Client: The target is a UPF0147 family protein from a Candidatus Woesearchaeota archaeon: MTEKEGVNNEAEKLNEIVDALSAINNDPAVPKSVREKVKNSIETLNQENLDLAVKINKSLQELEEITENQGIPAYTKTQIWGAVSLLESVPVEQ

The starting design is an 87-residue minibinder: NDDDEDDEEVWEIIEQIAATLERIDELLRGNRRRVRKYLRRLILMDLKETAEEAKRETRDREARVALDELLFMIDYLLEIIRRDERN

Structure prediction before any mutation:
Amino acid sequence: MTEKEGVNNEAEKLNEIVDALSAINNDPAVPKSVREKVKNSIETLNQENLDLAVKINKSLQELEEITENQGIPAYTKTQIWGAVSLLESVPVEQ
Amino acid sequence: NDDDEDDEEVWEIIEQIAATLERIDELLRGNRRRVRKYLRRLILMDLKETAEEAKRETRDREARVALDELLFMIDYLLEIIRRDERN
Repeated sequence: MTEKEGVNNEAEKLNEIVDALSAINNDPAVPKSVREKVKNSIETLNQENLDLAVKINKSLQELEEITENQGIPAYTKTQIWGAVSLLESVPVEQ
Repeated sequence: NDDDEDDEEVWEIIEQIAATLERIDELLRGNRRRVRKYLRRLILMDLKETAEEAKRETRDREARVALDELLFMIDYLLEIIRRDERN
């Protein structure tokens, strides 16, 4: 019997986000500079000493900056925007 | 052949845009619909440009129909954001 179906666990949402970012980081079609910056966001989300809201907002800023770079393939930008939408879906109120 | 490979990439783009639009739609229906409105507009405008380019590049009629549906949804969500800017 499930008791949490309608409300996502913050940890499950973070895992989903890290999985999405890891897919980008592991994709050889993604430019290396993008993969390195995505790795920074994964590290931010995994830091134990940062509040959830700080992790989310910092990662959002980092990913938005990546999309400002020229030469990013359309598929890569779409993957990044998918991760951004997941980050925005995390409830940051306590 | 080459066109077939491009069509598979277009379907992957369609899937990613659809998932992102569903999440933005949920955000715009909730109590956080005004949080970071500029970022959501930026996302929607970029997805629109991407969908338009994909539509120009694909010869797959089903993909073109799906892209038209996504473009309609994008315009709908942009209008919701525009109404929020008025008050």

Where do they meet?

Consultant: Two binder helices and the loop between them lie against a mostly helical target surface, which includes Ala74, Tyr75, Thr78, Trp81, Ser85 and Glu88. The structures and binding effects discussed here are computed predictions, not experimental findings. Each variant is compared with the reference, meaning the best design so far. Replacements are always in the binder, and the partners they touch belong to the target.

Client: The first variant combines Arg23 to Thr, Arg40 to Ile and Thr50 to Ile. Arg23 hydrogen-bonds to Ser85 and the Gly82 backbone, Arg40 forms a salt bridge with Glu88, and Thr50 touches Ala74. What happens?

Consultant: It ranks far higher and becomes the reference. Thr23 loses those hydrogen bonds but rests against Ser85 and Leu86, Ile40 only grazes Glu88, and Ile50 spreads across Ala74, Lys77 and Thr78. The binder's Ile17, Thr20 and Leu27 also gain contacts. Closer packing may outweigh the lost polar bonds, though no single replacement can be credited.

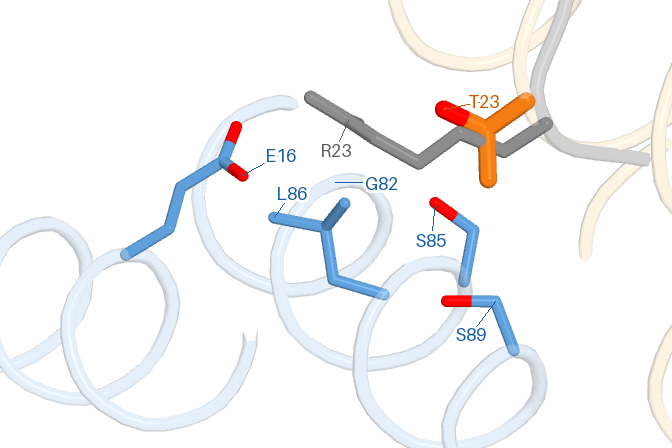
Arg23 to Thr near the target's Gly82, Ser85 and Leu86, with the old side chain gray, the new one orange and target residues blue. Only one of the repeated predictions is pictured each time, with dashes for its possible hydrogen bonds; the text goes by what most predictions agree on, which may be fewer bonds.

Client: What about Ile13 to Phe, Leu27 to Gln and Ile50 to Lys? Ile13 touches Tyr75, Leu27 meets Glu88 and Ser89, and Ile50 has those contacts around Lys77.

Consultant: Together they are predicted to be strongly deleterious, and no reliable binding arrangement emerges. Lys50 would bring a positive charge near Lys77, and Gln27 gives up a hydrophobic side chain, but either explanation is conjecture.

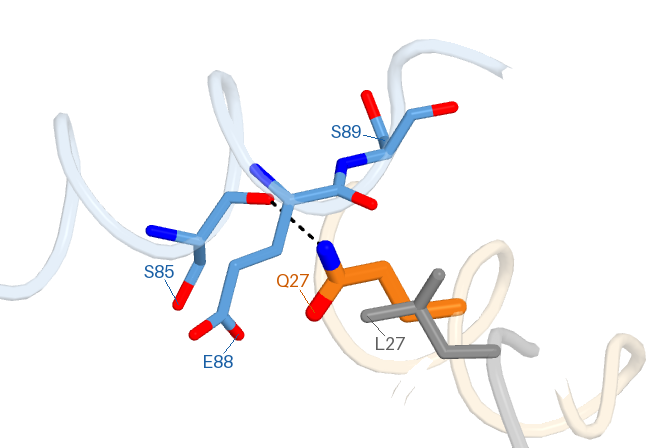
Leu27 to Gln beside the target's Ser85, Glu88 and Ser89.

Client: Take Gln16 to Glu with Ile43 to Asn. Gln16, in the first helix, contacts Tyr75, Thr78 and Gln79; Ile43, in the second, lies against Trp81.

Consultant: The pair is expected to reduce affinity sharply, and the binder's placement becomes uncertain. Asn is probably a poor partner for the broad tryptophan ring, although the new charge at 16 could also contribute.

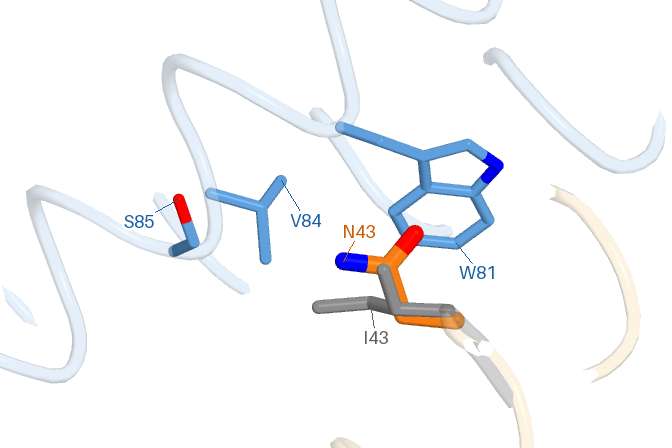
Ile43 to Asn, overlaid on the reference pose, with the target's Trp81, Val84 and Ser85.

Client: And Leu39 to Arg with Ile50 to Ala? Leu39 touches Val84, while Ile50 covers Ala74, Lys77 and Thr78.

Consultant: That variant ranks far lower. Arg39 forms salt bridges with Glu64 and Glu88, but Ala50 hardly reaches Thr78, and the binder's Ile17 and Leu42 lose contact with Thr78 and Trp81, respectively. Exposed charge pairs may be poor compensation for lost packing.

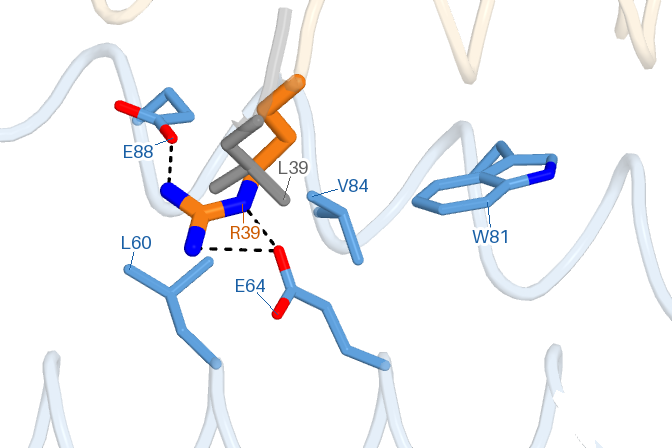
Leu39 to Arg among the target's Leu60, Glu64, Val84 and Glu88.

Client: How does Gln16 to Asn fare alone, given that Gln16 touches Tyr75, Thr78 and Gln79?

Consultant: It is predicted to be beneficial, and this variant is the new reference. Asn16 gives up Tyr75 and Gln79 but stays against Thr78 and hydrogen-bonds to it. Being one carbon shorter, it seems to place its amide at a better distance for that bond.

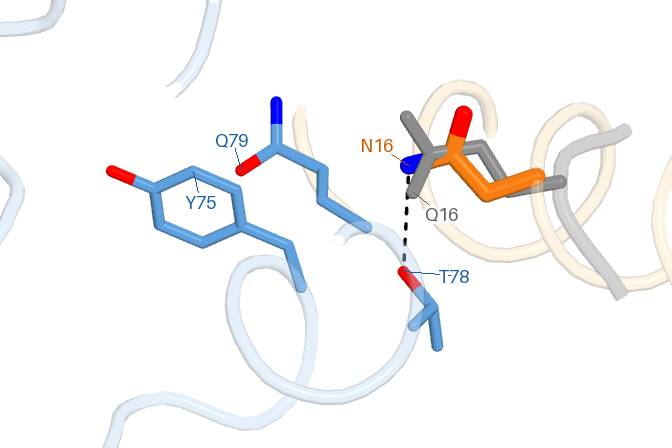
Gln16 to Asn with the target's Tyr75, Thr78 and Gln79.

Client: Consider Glu9 to Ile, Asn16 to Met and Leu39 to Asn. Their present partners are Tyr75, Thr78 and Val84, respectively.

Consultant: The combination is predicted to diminish binding greatly, leaving no trustworthy model of the complex. Met cannot reproduce the amide's hydrogen bond, and Asn39 offers a polar group to a hydrophobic neighbor. Both are plausible costs, but they cannot be separated from the effect of Ile9.

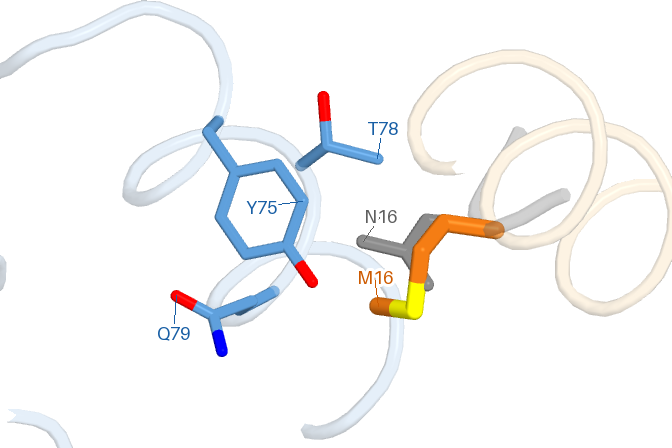
Asn16 to Met near the target's Tyr75, Thr78 and Gln79.

Client: Ile43 now sits against Trp81 and Val84. What does Ile43 to Trp do?

Consultant: Even alone, it is predicted to be very harmful. The binder finds no convincing position. The likely problem is size: a double ring may not fit where isoleucine does, however hydrophobic it is.

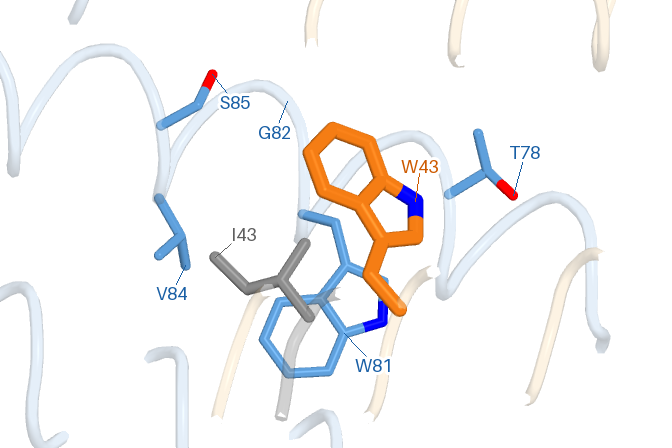
Ile43 to Trp alongside the target's Trp81, Gly82, Val84 and Ser85.

Client: Suppose Asp46 to Ile accompanies Ile50 to Tyr. Asp46 has a salt bridge to Lys77 and a hydrogen bond to Trp81; Ile50 still meets Ala74, Lys77 and Thr78.

Consultant: A large reduction in affinity is expected, with the docking left unresolved. Ile46 can make neither polar bond, and Tyr50 may be too bulky for its neighbors.

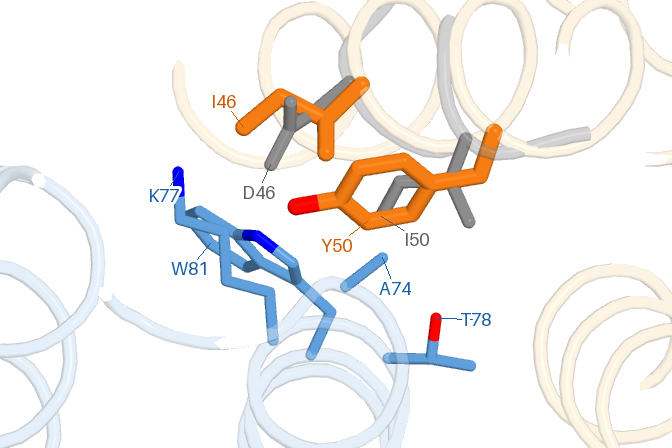
Asp46 to Ile and Ile50 to Tyr with the target's Ala74, Lys77, Thr78 and Trp81.

Client: In the loop, Arg34 only brushes Glu88, Glu93 and Gln94. What about Arg34 to Glu?

Consultant: The prediction is neutral, so the reference stays. Glu34 sits near the similarly charged Glu93 without apparent cost, perhaps because water screens charges at this edge of the interface.

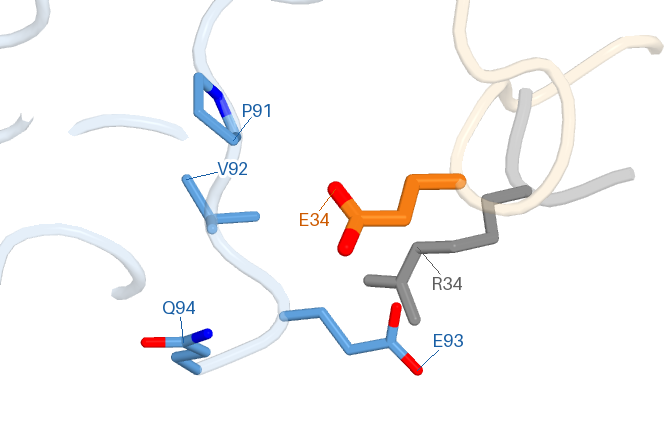
Arg34 to Glu near the target's Val92, Glu93 and Gln94.

Client: And Arg34 to His, starting from the same faint contacts?

Consultant: It is predicted to be harmless but ranks about the same, and is not kept. His34 skims Glu88 and Glu93, while the binder's Ile13 loses contact with Ala74. Arg34 apparently contributes little.

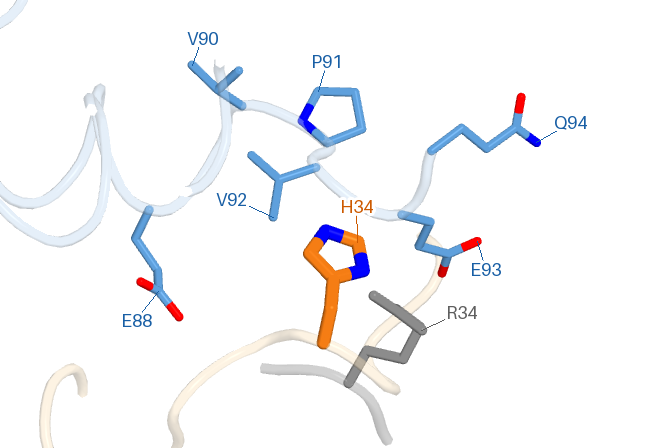
Arg34 to His with the target's Glu88, Val92 and Glu93.

Client: What if Arg34 to Lys, at that loose loop position, comes with Ile50 to Arg, beside Ala74, Lys77 and Thr78?

Consultant: This ranks far lower and yields no dependable complex. Since position 34 tolerates less conservative replacements, suspicion falls on Arg50, a long, positive side chain that would lie near Lys77.

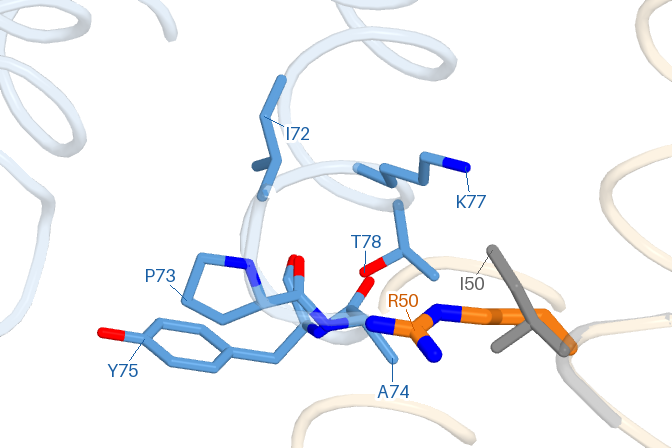
Ile50 to Arg, superimposed on the reference pose, with the target's Ala74, Lys77 and Thr78.

Client: Another variant has Ile13 to Met, Arg34 to Leu and Asp46 to Ile. Ile13 touches Ala74 and Tyr75, Arg34 remains peripheral, and Asp46 bonds to Lys77 and Trp81.

Consultant: These are predicted to be highly deleterious together. Met13 adds contact with Thr78, and Leu34 makes only glancing contacts. Ile46 still touches Trp81 but loses the salt bridge and hydrogen bond, and the binder's Leu47 slips off Trp81. Losing the aspartate's bonds is the likeliest cause.

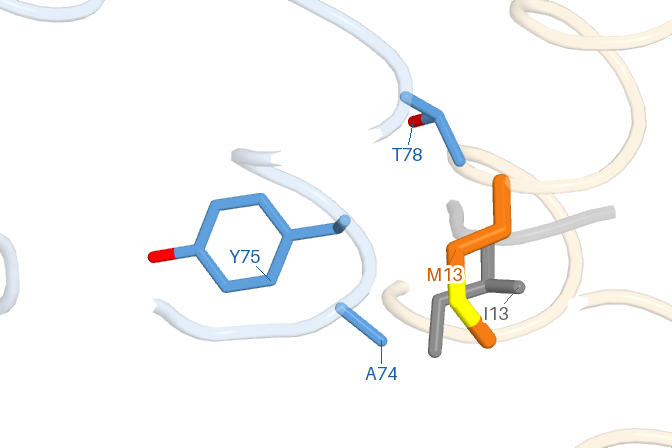
Ile13 to Met beside the target's Ala74, Tyr75 and Thr78.

Client: How about Glu9 to Phe with Arg34 to Asp? Glu9 lies against Tyr75, and Arg34 grazes the region around Glu93.

Consultant: The pair is expected to enhance affinity and becomes the reference. Phe9 touches both Tyr75 and Ala29, while Asp34 contacts Glu93 despite their like charges. The binder's Arg32 gains a hydrogen bond to the Ser89 backbone and contact with Pro91, and Ile13 reaches Thr78. The aromatic ring may help by covering more nonpolar surface, but a shift in the loop could matter too.

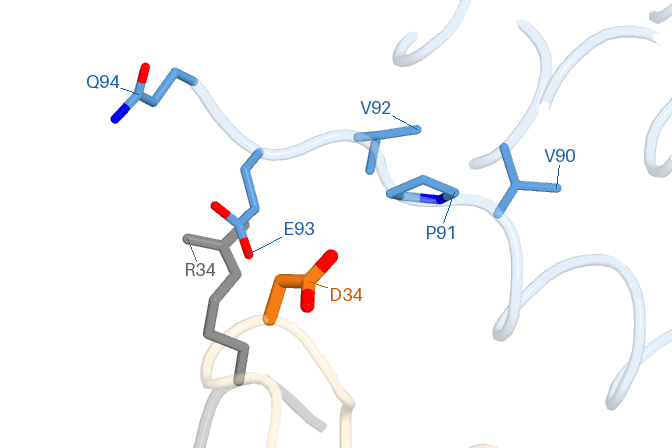
Arg34 to Asp near the target's Pro91, Val92 and Glu93.

Client: Now Phe9 to Leu, Arg36 to His and Ile50 to Tyr. Phe9 spans Ala29 and Tyr75, and Ile50 meets Ala74, Lys77 and Thr78. Arg36, in the loop, hydrogen-bonds to Asn57 and forms a salt bridge with Glu88.

Consultant: The variant ranks much lower. Leu9 loses Ala29. His36 hydrogen-bonds to Glu88 but lacks the salt bridge and the link to Asn57. Tyr50 hydrogen-bonds to Lys77 but leaves Thr78, as does the binder's Ile13. Any of these losses could be responsible.

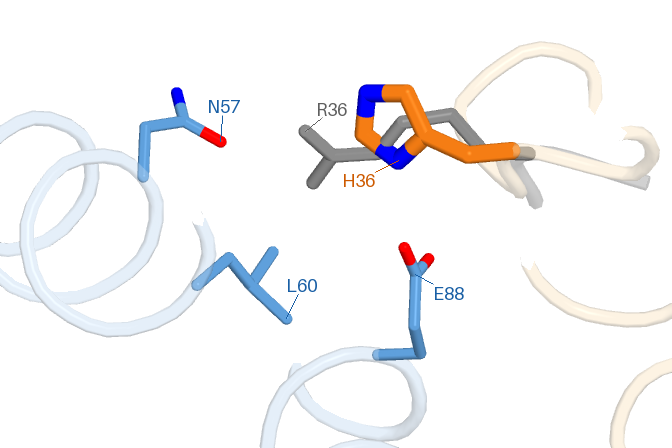
Arg36 to His with the target's Asn57, Leu60 and Glu88.

Client: What does Ile43 to Gly do to the contact with Trp81 and Val84?

Consultant: It is predicted to diminish binding. Gly43 scarcely meets Trp81 and loses Val84, and the binder's Phe9 leaves Ala29 and Tyr75, although the loop gains some contacts. Removing the side chain probably leaves a gap, and glycine may also loosen the helix.

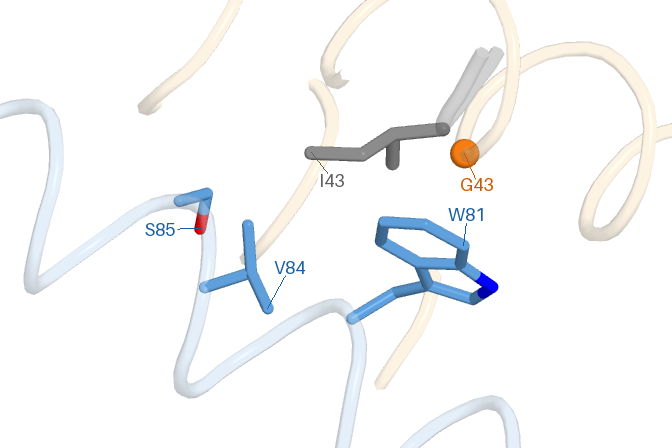
Ile43 to Gly beside the target's Trp81, Val84 and Ser85.

Client: And Asp34 to Arg with Ile43 to Thr? Asp34 touches Glu93, and Ile43 rests on Trp81 and Val84.

Consultant: The predicted effect is severely harmful. Arg34 hardly engages Glu93 despite the opposite charge, and Thr43 keeps Trp81 but loses Val84. The binder's Arg36 loses its Glu88 salt bridge, and Phe9 loses Ala29. Thr may be too small and polar here, but Gly alone costs less, so the loop replacement may share the blame.

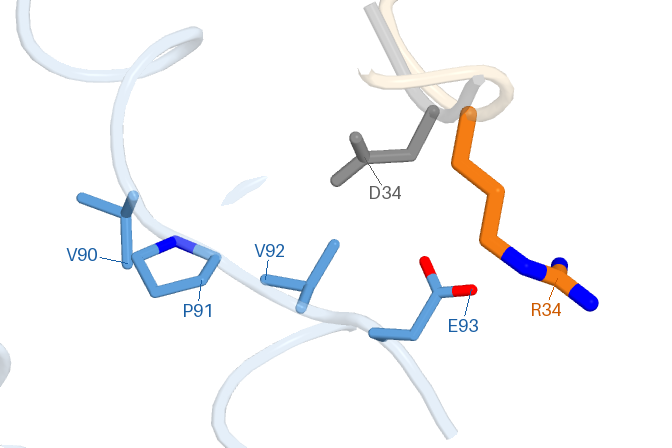
Asp34 to Arg near the target's Pro91, Val92 and Glu93.

Client: Which design is best overall?

Consultant: The one carrying Glu9 to Phe, Gln16 to Asn, Arg23 to Thr, Arg34 to Asp, Arg40 to Ile and Thr50 to Ile. It ranks far higher than the start, and its interface is predicted with confidence. Its sequence is: NDDDEDDEFVWEIIENIAATLETIDELLRGNRRDVRKYLIRLILMDLKEIAEEAKRETRDREARVALDELLFMIDYLLEIIRRDERN

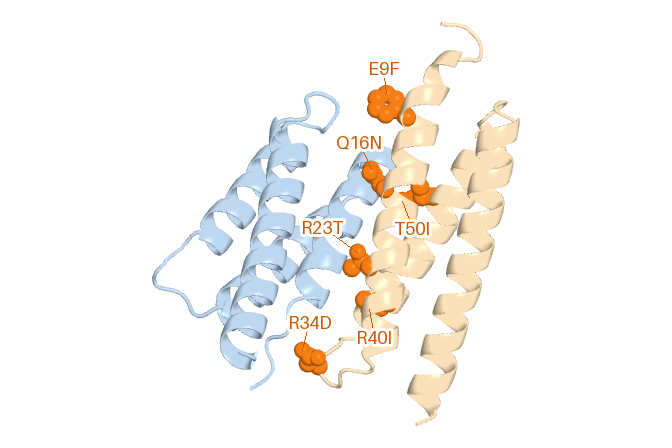
The final complex, with the target pale blue, the binder pale orange and side chains that differ from the start as orange spheres.

Client: So what does this target want from a binder?

Consultant: The predictions favor close packing around the target's Thr78 and Trp81, supported by well-placed polar bonds. Single replacements give the clearest evidence: binder position 43 prefers the medium-sized, hydrophobic Ile against Trp81 and Val84, and position 16 prefers Asn to Gln for bonding to Thr78.

Combined replacements suggest, less firmly, Ile at 50, Asp at 46 for Lys77 and Trp81, Arg at 36 for Asn57 and Glu88, and Phe at 9 for Ala29 and Tyr75. The favored design also has a compact Thr at 23 and hydrophobic residues at 13, 27 and 39. Position 34 appears comparatively tolerant.

The predictions argue against Trp, Gly and probably polar residues at 43, against positive, bulky or tiny side chains at 50, and against exchanging the aspartate at 46 for a hydrophobic residue. They also discourage giving up packing for extra salt bridges.